# Fitting a nanobody to an Aha1-like domain

How can a protein grip a surface where greasy side chains lie among polar ones? Covering methionines and aromatic rings is generally favorable, but burying a polar group without a partner carries a cost. This site, built from helices, strands and loops, posed both problems. It belongs to the Activator of Hsp90 ATPase homologue 1/2-like C-terminal domain-containing protein of Arenimonas malthae.

The target: MGKEVVLAAAPARVFAALVEPAQLTAFWPFTAVESSGVVGGPIVFHGEVGGEAFTDHGVIEAFEPARHFRYRYWSTNHGTEDRPENRMVVDYRLQAEGEGCRLSVTHENLLDAGRVAMMGGVWDYLLGQLRSHVESASVG

The starting nanobody: EVQLVESGGGLVQAGGSLRLSCAASGSISRDGFLGWYRQAPGKQRVVVASIDPDGDADYSNSVKGRFTISRDNAKNTVYLQMNSLKPEDTAVYYCWLATILFSDYWGQGTQVTVSS

The two are predicted to dock like this:
């Protein structure tokens, strides 16, 4: 699954929104995010659905400010065991486009075509939330 | 685990209407992305309609103006009102629930058959 959008915000602003725990919990429905911010280090997302907590356990594979953020992860709610073959990947690539940013997102190892199609709609929503967050006027 | 149960399918003549319901066993409040997809015989599954946590709906081009998705978070239920049905709408309709970076849940499906 892949998506590409052009955002009216500089790549550094978009990158910060995608990697900073305080920003992520402001526009996406995580209850907490814990990130090492280093390649090979952990990144952990916490959330709740249906009254049940979930935790995404990940490892950062790329962390290149304003250009590239990638992690491999597994969720307690994937219905699988945490094994390398069951991990999914989220990859964000950022490219300057005028005063804005071309953001390319891939979400890999979704396992079947129906899930790929469904996650496309989910990503449209998530990218809309990101756009609203990064394109809003700065407070300071 | 969240379970999804579809109902409201059946046989209807072209031009008719049906309302599908999908009841979820757990809360589908603001963290739930809900929708309907369908699979016609011999075809791939395709997304028909989705509704985000804010209540904003999206539709495939083939159903825009004819189908309406809605959600009732208090009842943990999503609906698909299908109007002006065509034979091409004949399929098994599946409800789905997804959350951000999370495994999705699917119902068992309900058959919709539109006769000419």

All structures and outcomes here came from computation, with no affinity measured. Numbering runs sequentially along each chain, without an antibody scheme.

At the start, the binder's CDR3 lay against the target's W28, P29, F30, V49 and M118, while CDR1 and CDR2 met the target's helical Y125. Each variant was made from the running best and compared with it.

## 1. D54H, I100Y and F102W

Together, D54H, I100Y and F102W were predicted to leave binding about the same. In CDR2, H54 settled against the target's Y125. In CDR3, Y100 traded the target's W28 and F30 for Y125, and W102 reached in among its Y73, W123 and L126, hydrogen-bonding to Y71. The binder's R45 lost its salt bridge to the target's D112. The added contacts brought no net benefit, and the starting design stayed.

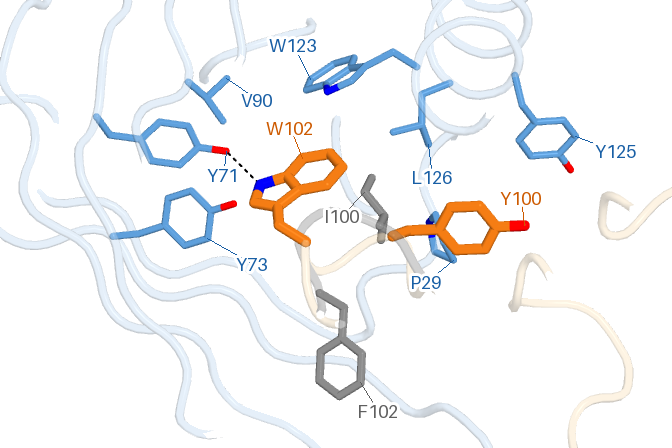
F102W and I100Y near the target's P29, Y71, W123 and Y125, with old side chains gray, new ones orange and target residues blue. Only one of the repeated predictions is pictured each time, with dashes for its possible hydrogen bonds; a bond that most other predictions lack is treated as absent in the text.

## 2. D104I

Predicted binding hardly moved with D104I. This CDR3 aspartate had formed a salt bridge with the target's R115. Isoleucine gave that up but lay against R115, M118 and M119, and the binder's R45 salt bridge also disappeared. Nonpolar contact may have offset the lost charge pairs. The substitution was not kept.

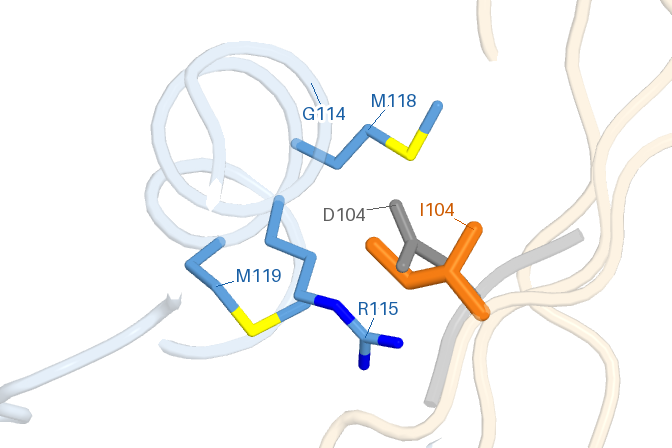
D104I beside the target's R115, M118 and M119.

## 3. D54E

D54E also made no appreciable difference to predicted binding. Aspartate had only grazed the target's Y125 and Q129, and the longer glutamate still just brushed Y125. The running best remained the starting design.

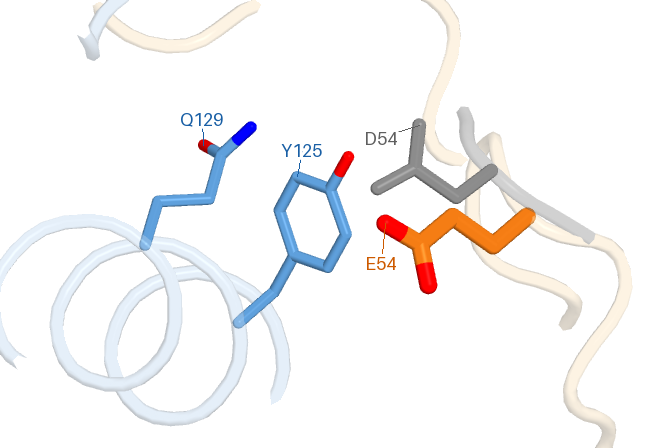
D54E near the target's Y125 and Q129.

## 4. D54F

At the same position, D54F was predicted to weaken binding and was dropped. The variant could not be placed on the target reliably, so its contacts offered no explanation. Since histidine and glutamate had been tolerated, this peripheral spot may prefer a polar side chain.

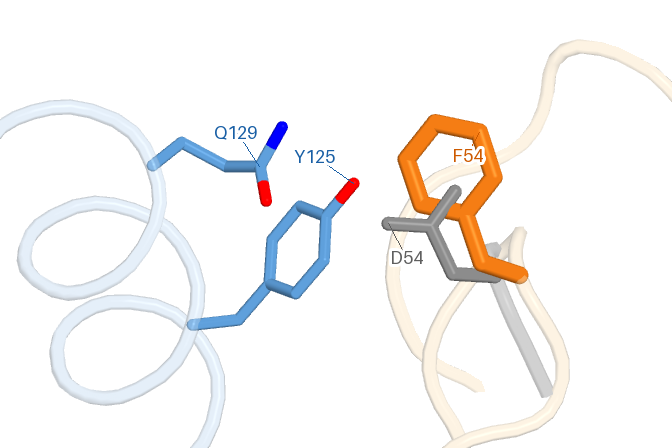
D54F near the target's Y125 and Q129, with the variant laid onto the earlier design's pose.

## 5. L101M

With L101M, predicted binding held roughly steady. The flexible methionine kept this CDR3 position against the target's F30 and extended to its F54, while the binder's R45 salt bridge was lost. Leucine stayed.

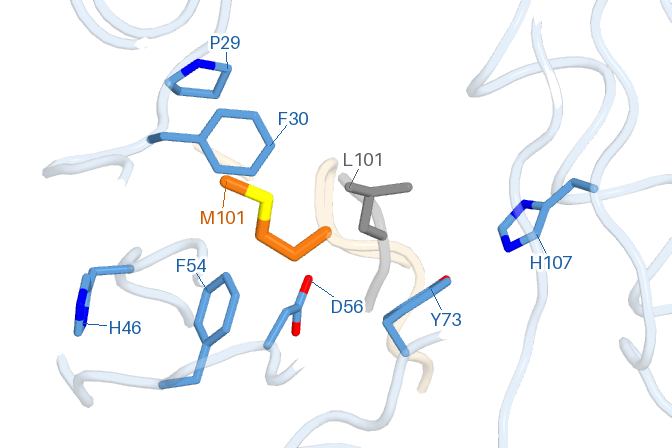
L101M beside the target's F30 and F54.

## 6. S103H

S103H was predicted to strengthen binding greatly. The CDR3 serine had scarcely reached the target's N77. Histidine rested against the target's F54 and N77 and hydrogen-bonded to its D56. A ring bearing polar nitrogens plausibly suited this patch, where an aromatic residue adjoins a carboxylate.

Other contacts shifted too: the binder's V2 met the target's G50 and E52, and its Y37 hydrogen-bonded to the backbone of the target's G114. This variant became the running best.

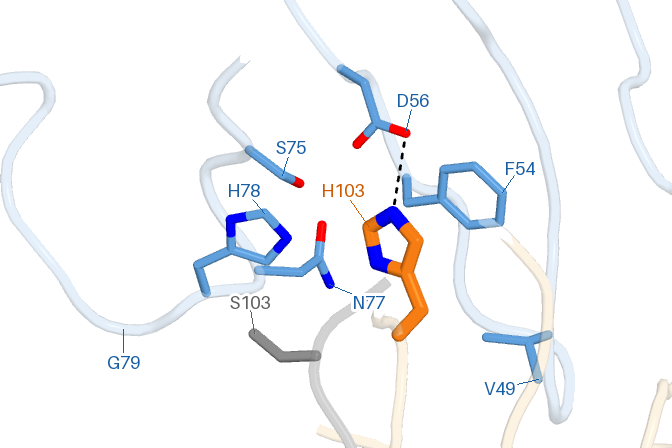
S103H among the target's F54, D56 and N77.

## 7. D31S, L101S and H103Y

The combination of D31S, L101S and H103Y was predicted to weaken binding. In CDR1, S31 lost contact with the target's V49 and moved its hydrogen bond from the G50 backbone to that of E48. S101 gave up an aromatic cluster including the target's F30, F45, Y71 and Y73, and Y103 lacked the hydrogen bond to the target's D56. Any of these losses could have mattered, and all three substitutions were discarded.

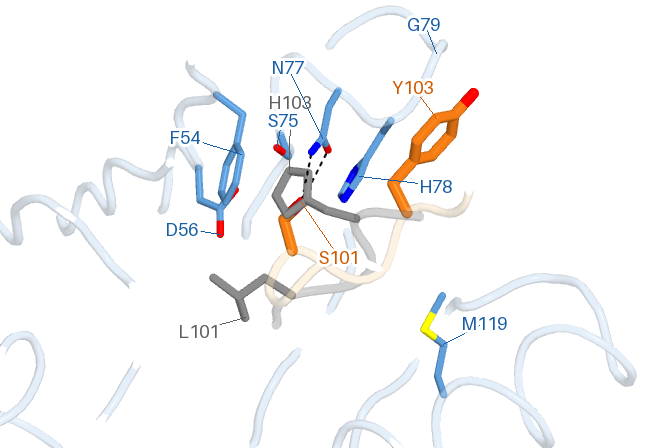
L101S and H103Y near the target's F54, D56, N77 and H78.

## 8. G26R, L97I and T99D

Predicted binding weakened with G26R, L97I and T99D, even though R26 in CDR1 gained a salt bridge to the target's E52. In CDR3, I97 drew away from the target's V49, and D99 set a charge against its nonpolar P29 and V49. That mismatch may have been costly, but it was not tested alone. The S103H design remained the running best.

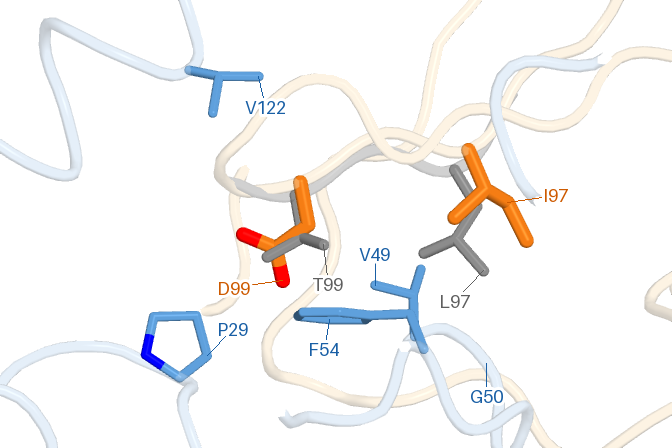
T99D and L97I near the target's P29 and V49.

## 9. F102Y

F102Y was predicted to leave binding essentially unchanged. In the running best, F102 lay among the target's M88, L110, L111, R115 and M119. Tyrosine kept these neighbors, touched H78 and hydrogen-bonded to the L111 backbone. That bond may only have repaid the cost of taking the hydroxyl out of water. Phenylalanine was retained.

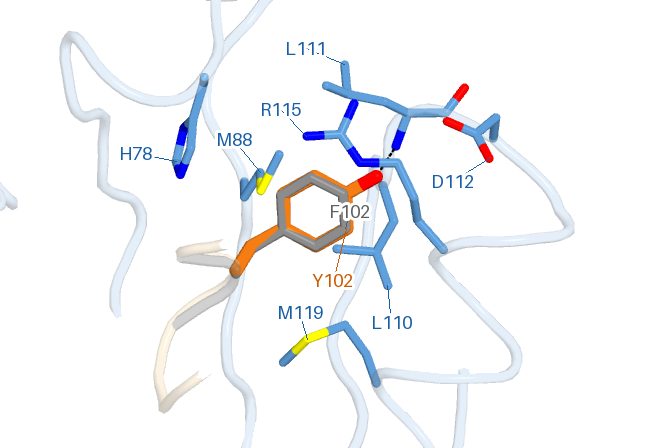
F102Y among the target's M88, L110, L111 and M119.

## 10. D31L, F33S and L97I

D31L, F33S and L97I together were predicted to weaken binding sharply. L31 lost the hydrogen bond to the target's G50 backbone, and I97 again retreated from its V49. In CDR1, F33 had covered the target's helix at G121, V122 and Y125, whereas serine hardly reached it. Uncovering that surface was a plausible cause, though the blame could not be divided. None was carried forward.

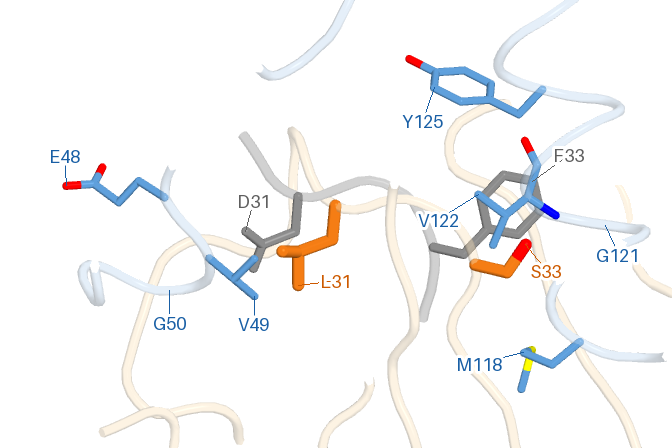
F33S and D31L near the target's V49, G50, G121, V122 and Y125.

## 11. F33L

On its own, F33L was predicted to strengthen binding. Leucine still covered the target's G121 and V122, although both it and the binder's D54 lost contact with Y125. Fewer contacts did not explain the gain, but a medium-sized nonpolar side chain may have fitted this helix better than a rigid ring. L33 joined the running best.

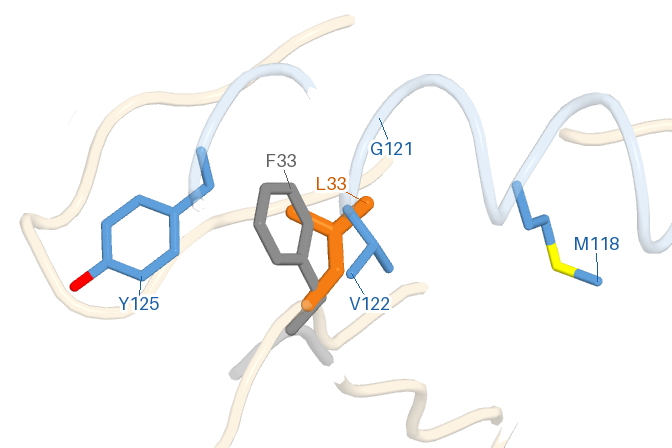
F33L against the target's G121, V122 and Y125.

## 12. I100L

Predicted binding strengthened again with I100L, which was kept. Isoleucine had touched the target's W28, P29, F30 and L126. Leucine spanned P29, Y125 and L126, and the binder's D54 returned to Y125 with a hydrogen bond. Tyrosine had reached the same neighbors in variant 1, alongside other substitutions and without benefit, so leucine's particular shape may have mattered.

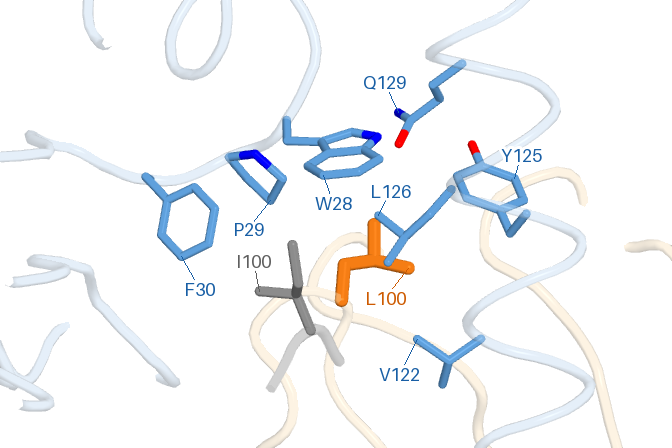
I100L among the target's W28, P29, F30, Y125 and L126.

## 13. D52V

D52V was predicted to weaken binding and was set aside. Both side chains at this CDR2 position lay against the target's Y125, so the contacts did not account for the loss. Aspartate may have helped shape the loop.

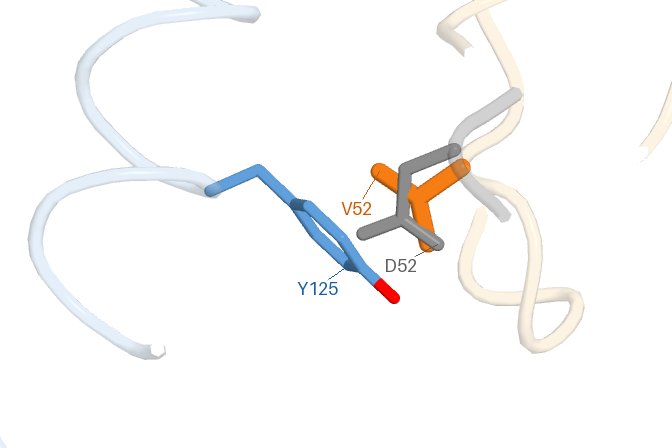
D52V beside the target's Y125.

## 14. D56N, W96K and L101T

As a group, D56N, W96K and L101T were predicted to strengthen binding. The binder's position 56, in CDR2, made no lasting contact before or after. In CDR3, W96 had leaned on the target's R115, whereas K96 lay along its M118, and T101 preserved leucine's contacts with the target's P29, F30 and F54. These modest changes singled out no cause, and all three entered the running best.

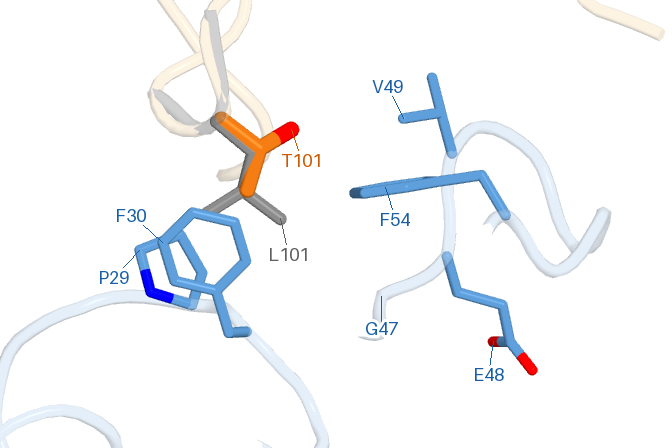
L101T near the target's P29, F30 and F54.

## 15. L97F

L97F left predicted binding much as it was. By then the binder's L97 only skimmed the target's V49, and the larger phenylalanine did no more. Leucine stayed.

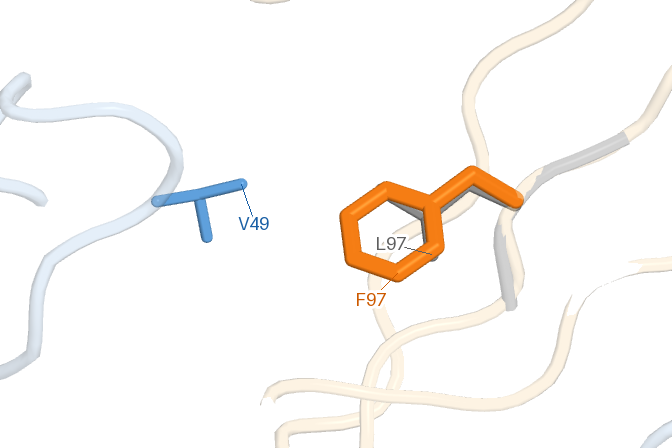
L97F near the target's V49.

## What the predictions favor

The best design was variant 14, carrying F33L, D56N, W96K, I100L, L101T and S103H. It was predicted to bind far more strongly than the starting design, with a confidently modelled interface.

Its sequence: EVQLVESGGGLVQAGGSLRLSCAASGSISRDGLLGWYRQAPGKQRVVVASIDPDGNADYSNSVKGRFTISRDNAKNTVYLQMNSLKPEDTAVYYCKLATLTFHDYWGQGTQVTVSS

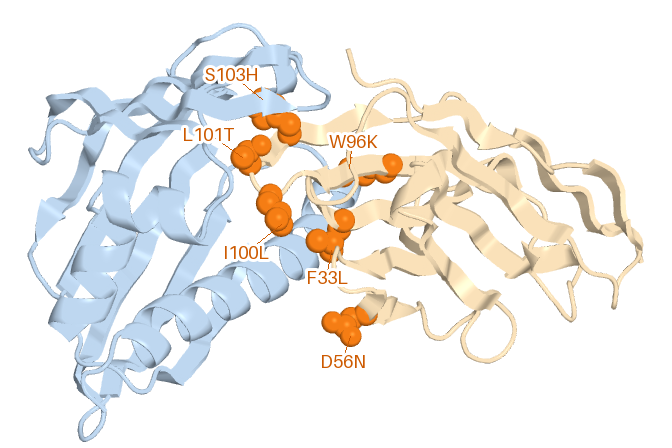
The final complex, with the target pale blue, the binder pale orange and side chains that differ from the start as orange spheres.

The predictions favored an interface carried mainly by CDR3. The clearest gain came from histidine at binder position 103, which finally lay against the target's F54 and N77 and hydrogen-bonded to its D56 and S75. Leucine was preferred at 100, between the target's P29, Y125 and L126, and at 33, over its G121 and V122.

An aromatic ring suited binder position 102, where phenylalanine ended among the target's W28, M119, W123 and L126. Threonine at 101 and lysine at 96 were supported only as part of a group. The binder's D52 was worth keeping, and its position 54 tolerated polar side chains.

The predictions argued against valine at 52 and phenylalanine at 54. Less certainly, because they came in combinations, they disfavored serine at 33 or 101, aspartate at 99, isoleucine at 97 and replacing D31 or H103. An extra hydrogen bond or salt bridge was no guarantee of stronger predicted binding.